The site on this Pseudomonadota D-aminopeptidase posed a problem of mixed chemistry. A helical patch rich in aromatic and aliphatic side chains lay alongside acidic residues and a glycine-rich strand, so one minibinder had to accommodate both greasy and charged surfaces. All structures and outcomes here were computational predictions, untested by experiment.

Target sequence: MKNLVQHFLSLQASLPAQGPGFSALIQRDGQTLFELHHGLACLELGVPLTAQSRYYLASESKQFTAACVLDLVRQGAIGLDDDVAPHLPEVRQFGAAISVRQLLNHTSGIPDYFDYLACQLGRHDSDYFDNALLLRLIARMQDLTAPPGSAHAYSNCNYILLAKLVEVLAGRPLAAQARERLFAPLGMHATGFDVDRQAVMPQRARSYSVDPADAGAYRQHLGNANTVGDGGVYACLHDLALWEREWQRQYRDPSSLVRAQLAHTPGADGQSWAYRFGLEQIEHAGRVAVFHGGGLWGFRALLLRVPEAGLSVIQLANIDSCEADEAVWLAAIAADLGA

Starting binder, 94 residues: MSKKIKIAKLIKIAEEKASEYFVFKSVSLKNKFLDILKALEDKELTADELKEEARKEVLSAEKVGILSGMVNFILMQDPEAREYYKEKLEKVLE

Modelled complex:
Amino acid sequence: MKNLVQHFLSLQASLPAQGPGFSALIQRDGQTLFELHHGLACLELGVPLTAQSRYYLASESKQFTAACVLDLVRQGAIGLDDDVAPHLPEVRQFGAAISVRQLLNHTSGIPDYFDYLACQLGRHDSDYFDNALLLRLIARMQDLTAPPGSAHAYSNCNYILLAKLVEVLAGRPLAAQARERLFAPLGMHATGFDVDRQAVMPQRARSYSVDPADAGAYRQHLGNANTVGDGGVYACLHDLALWEREWQRQYRDPSSLVRAQLAHTPGADGQSWAYRFGLEQIEHAGRVAVFHGGGLWGFRALLLRVPEAGLSVIQLANIDSCEADEAVWLAAIAADLGA
Amino acid sequence: MSKKIKIAKLIKIAEEKASEYFVFKSVSLKNKFLDILKALEDKELTADELKEEARKEVLSAEKVGILSGMVNFILMQDPEAREYYKEKLEKVLE
């Protein structure tokens, strides 16, 4: 993996020694081949980033929400093609059946709440909002952007609704369901949905943005949103290494939850699209790649697999300028693995 | 959606305003968006045509969503385009 390792070493060299930074991991066949931590988890206190630093995953969290939904589907609590309206009054005004599958793969037609909140105006994410506010916003929407099942359109509202669906079906919040069913069995004790912004989180990294008025300076990026389902997970690199080892094991089992998450939905729209259930799958250089990224505040995350090579690659960053690009990684991986 | 917009007009707006798309603050995606606009400088496109050009430049459906949101944000800065999108947005919220 020399080209991919060189990519991360070059990224490290491009960043100041005393700034925020990133953590990177290359794992193959369950073994760590490369691990790098660069920069500070907290600039104000001079705390270095480590394998235990907890990063916000943003949209990468969707894979865990989808896993909880599919776990309930396997238990028979609901079918993938069942209309969600009996459980989710917030969608009844649309006047069309919307299935669990259509929420999972972003073919529901429900508009993204970004278009309706002042987030488009925000220079700071200081406004508080949570799932309760977003569910009320969704219930006030009158029209879909397209008929359910007719087009792919990524919408965070889909996963806000799925978080509530898990709560309705399991009788407990998504955070508790994910902890019991996903994280605790793997020993991922530093991973979970952050449901209370005021709770003390050990090893919490802070996030930063490059100061637009001074490229050599940083601003603390204080996010105040407390949503779960479309985001909300904090995790450390150590725990994600545990997740990836299990992910790769499950990928080899056609009956696994991981393989259920990668199920293709034929004819979902007239376009070929990569999105599955909380994960994206493409073919690149003759190999399957499976990934999902995330970005909010100063946090950036990318988790990418080439399962035919047993390969998992992770980057977590606490500076908004340090966003990983899956195309760059896939080019390096193709060069390292050969055609 | 059917209204064509001169991309050269949007480049100036994007250079001044793209960083105000605060939620995503992705320097790399902001720069990619600006590069897409500059490559299309001589064209007039609808919002959907511009979003399709952006889709071709990324592999991730999440990044497609982010770039589409940037298109929407920049269009809201143009008075003529804003009037069209303001009306459509109001219909969705009714």

Initially, the binder's loop around Val23 touched target Phe114 and Asp125, its Lys63 paired with target Glu326, and its C-terminal helix met target Tyr116.

Carrying L89Y/L93F, the first variant formed a complex predicted to be more stable than the start, and became the working design. Tyr89 packed on target Asp115, Tyr116 and Cys119, where leucine had made no steady contact, while Phe93 reached beyond Tyr116 to Gln120 and Leu137. The larger rings probably covered this helical patch better.

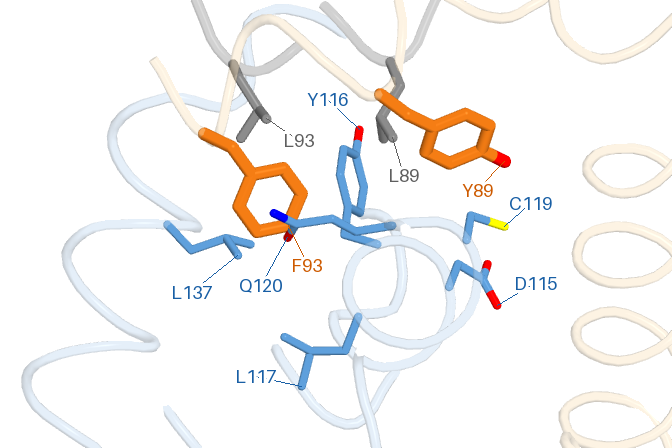
L89Y/L93F near target Tyr116, Cys119 and Leu137, with old side chains gray, new ones orange and target residues blue. These views use one predicted model apiece and draw its polar contacts as dashes; the discussion ignores those that don't recur across predictions.

F22R/K63H was a predicted regression from the working design. Arg22 gained packing on target Asp125, but His63 traded the salt bridge with Glu326 for a hydrogen bond to Glu323, possibly a poor exchange on an acidic surface.

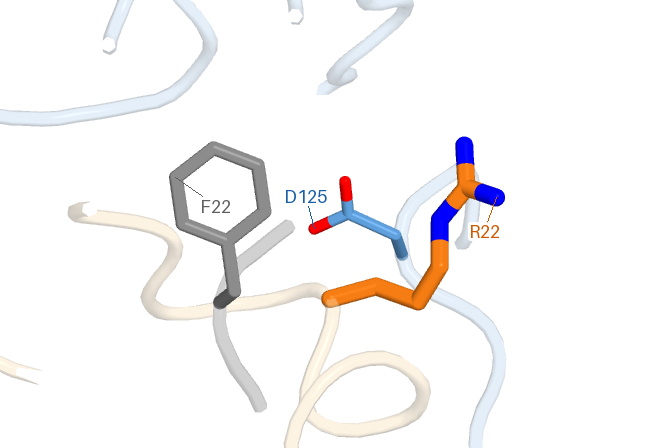
F22R beside target Asp125.

With E62R/K63N, the binder was modelled to perform like the working design, which was retained. Asn63 only grazed target Glu326, while Arg62 kept Tyr154, exchanged Ser59 for Gly293 and Gly294, and hydrogen-bonded through its backbone to Glu280. These gains may have offset the lost salt bridge.

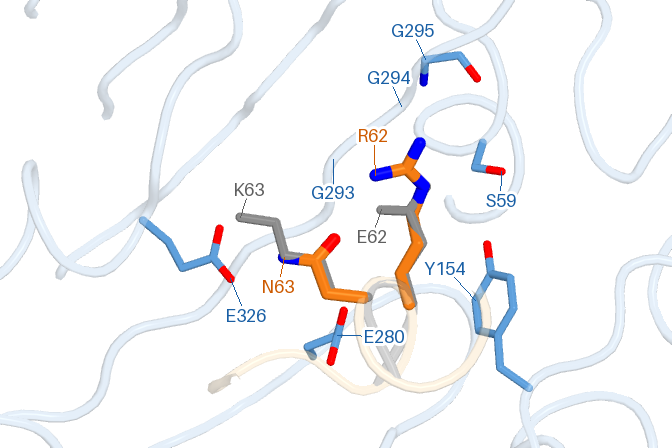
E62R/K63N among target Tyr154, Glu280, Gly293 and Glu326.

The F24Q/E62D/N72L/F93L complex appeared as stable in prediction as the working design, and was not kept. Gln24 left target Phe114 for hydrogen bonds with Gly295 and Arg300, but Asp62 sat near the like charges of Glu280 and Glu326. Leu72 gave up a hydrogen bond to target Asp115 while adding packing on Cys119, and Leu93 preserved the phenylalanine's contacts. Gains and losses perhaps cancelled.

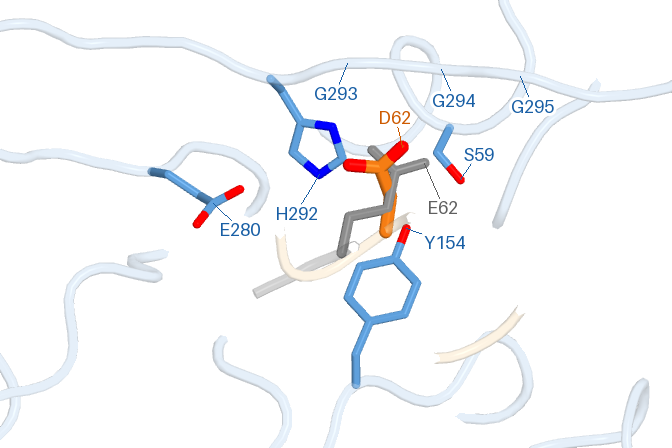
E62D near target Tyr154, Glu280 and Gly293.

K25E/K63S was a computed step backward. Lys25 had only brushed target Arg300; glutamate bonded to it through the backbone and packed on His221, but brought negative charge close to Asp125 and Asp320. Ser63 lost the Glu326 salt bridge, so both substitutions plausibly worsened the electrostatics.

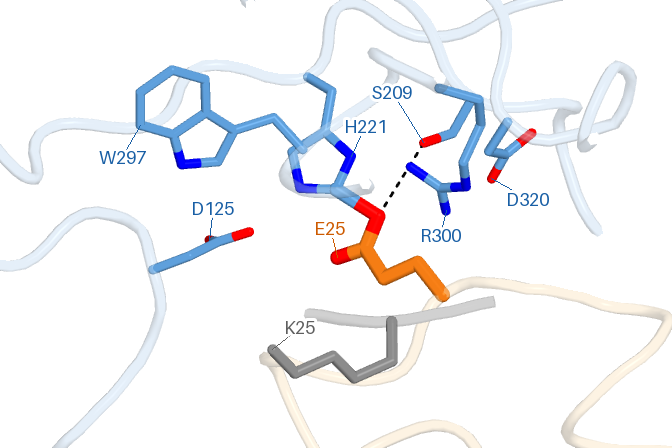
K25E near target Asp125, His221, Arg300 and Asp320.

The S26K/L59S binder was predicted to underperform the working design by a wide margin. Ser26 had hydrogen-bonded to target Glu323, and Leu59 had packed on Glu326 and Ala327. The variant could not be placed reliably on the target, so no new contacts could explain the decline.

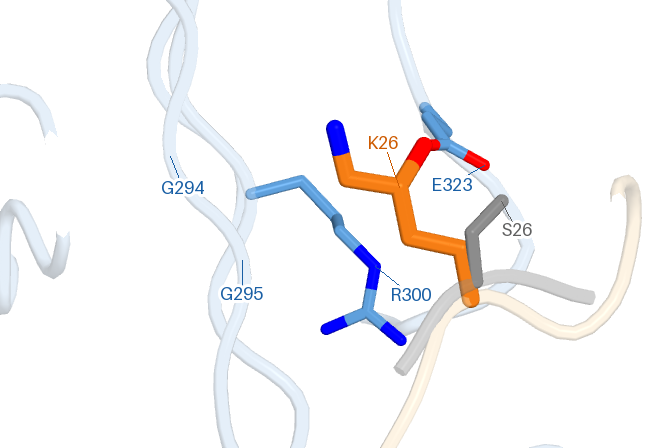
S26K with target Gly295, Arg300 and Glu323.

With F22V/E94R, predicted stability was about the same, and the working design stood. Val22 packed on target Asp125, where phenylalanine had lacked a steady partner, and position 94 merely shifted a glancing contact from Arg140 to Gln142. Neither position seemed to contribute much at this stage.

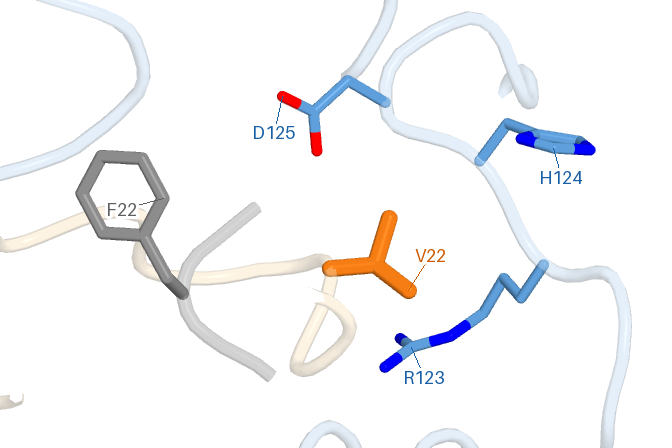
F22V near target Arg123, His124 and Asp125.

V23N/G65V marked a predicted regression. Val23 had skimmed target Asp125 and Trp297; asparagine packed on Asp125 and made a backbone hydrogen bond to His221. Val65 packed on target Asp112 and Tyr154, the latter only grazed by glycine. These added contacts did not account for the outcome.

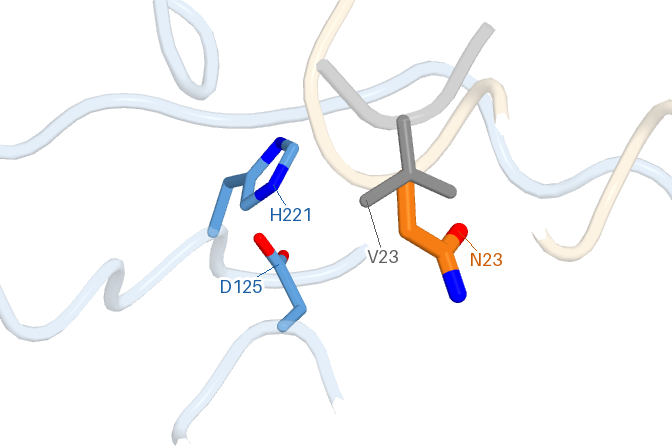
V23N beside target Asp125 and His221.

The V23L/K25R binder outperformed the working design in prediction and replaced it. Leu23 reached target Phe114, which valine had not steadily engaged. Arg25 formed a salt bridge with Asp125, packed on His221 and turned a fleeting Arg300 contact into a backbone hydrogen bond. Glutamate had also made those last two contacts, suggesting that the positive charge, the leucine or both made the difference.

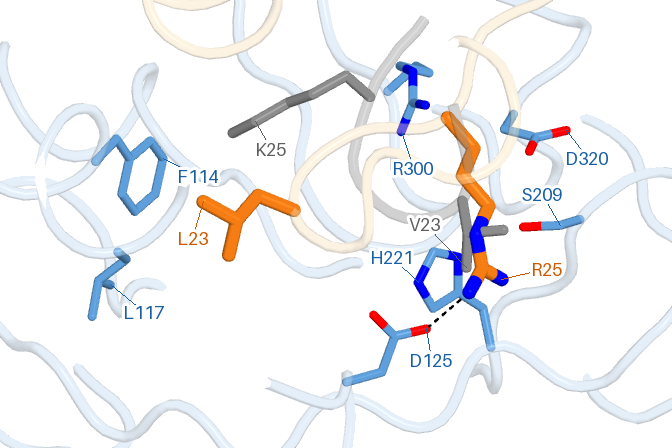
V23L/K25R among target Phe114, Asp125, His221 and Arg300.

Carrying A61S/G69S/N72M/I74V, the complex was predicted to be more stable, and this became the working design. Ser61 kept alanine's backbone bond to target Glu280 and added hydrogen bonds to His152 and Glu280. Ser69 packed on target Phe114 and bonded through its backbone to Asp115, where glycine had hardly made contact. Met72 replaced a hydrogen bond to Asp115 with packing, and position 74 stayed off the interface. The serines offered a plausible explanation, though neither was tested alone.

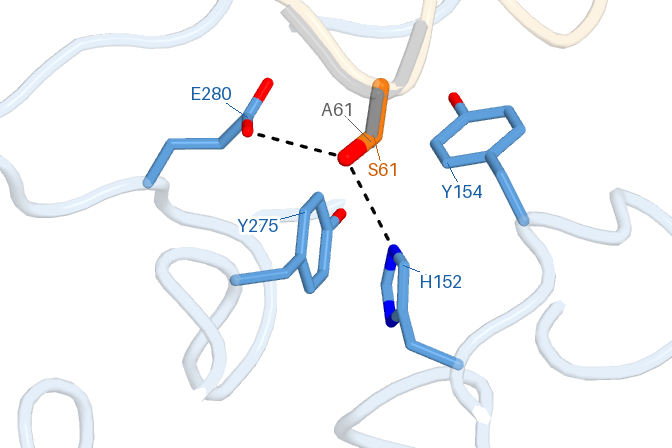
A61S among target His152, Tyr154, Tyr275 and Glu280.

F22I/S26N was a modelled setback. In the working design, Phe22 now lay against target Leu117, Ala118, Arg123 and His124, whereas isoleucine reached only Asp125, and binder Leu23 lost Phe114. Asn26 firmed up marginal contacts with target Arg300 and Glu323, apparently without repaying the lost packing.

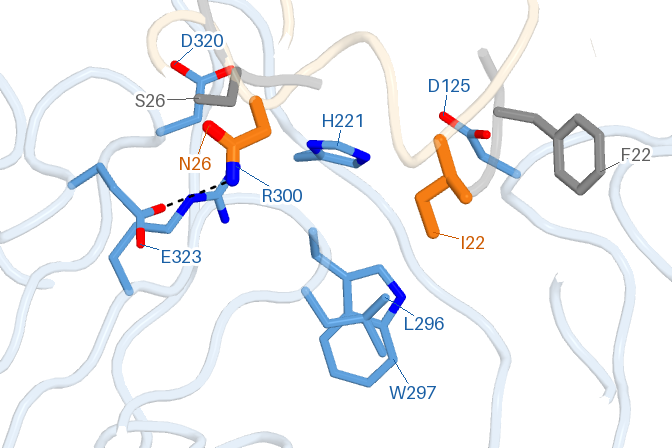
F22I/S26N near target Asp125, Arg300 and Glu323.

With E62F/Q77M/R82A/E90S, the binder fell far below the working design in prediction. Phe62 kept target Tyr154 and Gly293, exchanging His292 for Ser59 and Gly294. Ala82 lost arginine's packing on target Leu121, and slight contacts at 77 and 90 vanished. A rigid ring may have fitted poorly at 62, where arginine had been tolerated, but the other losses could also have been responsible.

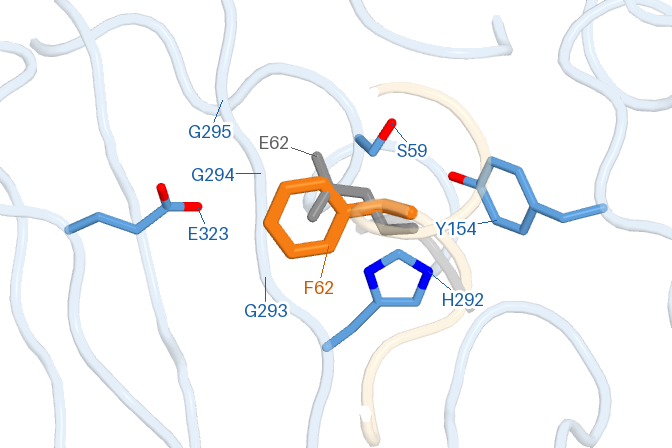
E62F against target Ser59, Tyr154, Gly293 and Gly294.

The L59Y/E62M/Y89H/E94M complex was computed to be as stable as the working design, which stayed. Tyr59 extended from target Glu326 to Ile282, Ala327 and Leu330, and Met62 added Gly294 to the glutamate's contacts. However, His89 lost target Asp115 and Met94 lost a backbone hydrogen bond to Arg140, perhaps balancing the extra packing.

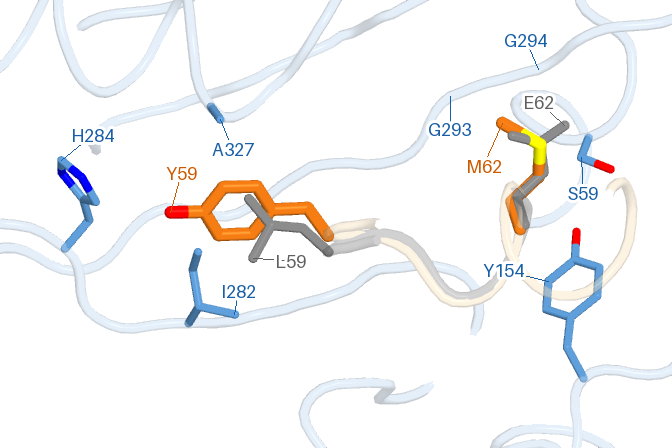
L59Y/E62M near target Tyr154, Ile282, Gly294 and Ala327.

S69I/F93Q was a large predicted regression. Ile69 retained target Phe114 but lost the backbone bond to Asp115. Gln93 kept Gln120 and hydrogen-bonded to the Tyr116 backbone, yet surrendered packing on Tyr116, Leu117 and Leu137. Since leucine had been tolerated at 93, lost hydrophobicity was a likelier culprit than lost aromaticity, though bulk at 69 may have contributed.

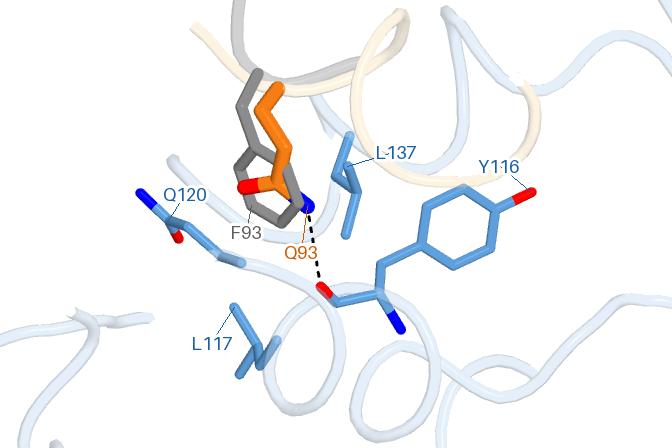
F93Q among target Tyr116, Leu117, Gln120 and Leu137.

The L23A/Q77A binder was expected to underperform the working design. Leu23 had nestled against target Phe114, Leu117 and Phe129, none of which alanine reached. Gln77 had only brushed target Leu121, so shortening residue 23 was the more probable cause.

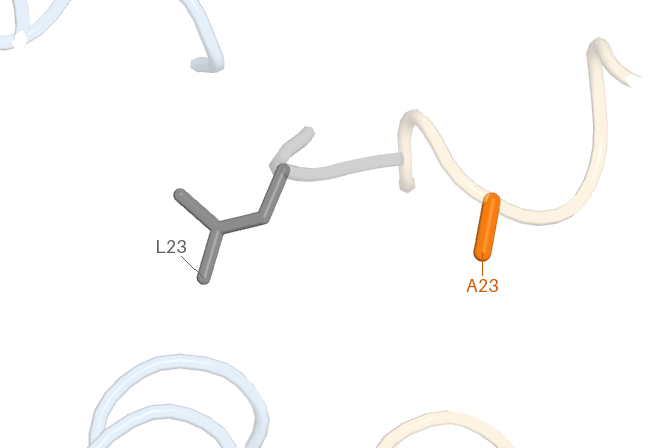
L23A, with no target residue near enough to be drawn.

The best design overall combined L89Y/L93F, V23L/K25R and A61S/G69S/N72M/I74V. It was predicted to be far better than the start, with a confidently modelled interface.

Final binder: MSKKIKIAKLIKIAEEKASEYFLFRSVSLKNKFLDILKALEDKELTADELKEEARKEVLSSEKVGILSSMVMFVLMQDPEAREYYKEKYEKVFE

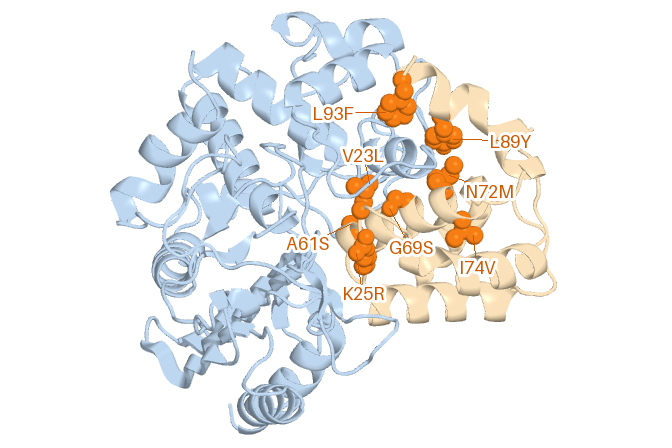
The final complex, with the target pale blue, the binder pale orange and substituted side chains as orange spheres.

The predictions favored hydrophobic coverage of the target's helical patch from Phe114 to Cys119 and nearby Leu137, supplied by binder Phe22, Leu23, Met72, Tyr89 and a large nonpolar residue at 93. They favored positive side chains at binder positions 25 and 63, facing target Asp125 and Glu326, although losing Lys63 was tolerated alongside Arg62. Small serines suited binder position 61, hydrogen-bonding to target His152 and Glu280, and position 69, beside Phe114 and Asp115. Leucine or tyrosine could serve at binder position 59. Because substitutions always came in groups, these assignments remained inferences, as did the features to avoid in the binder: an acid at 25, a tiny or polar residue at 23, a polar residue at 93, bulk at 69, a rigid ring at 62, and Lys26 combined with Ser59.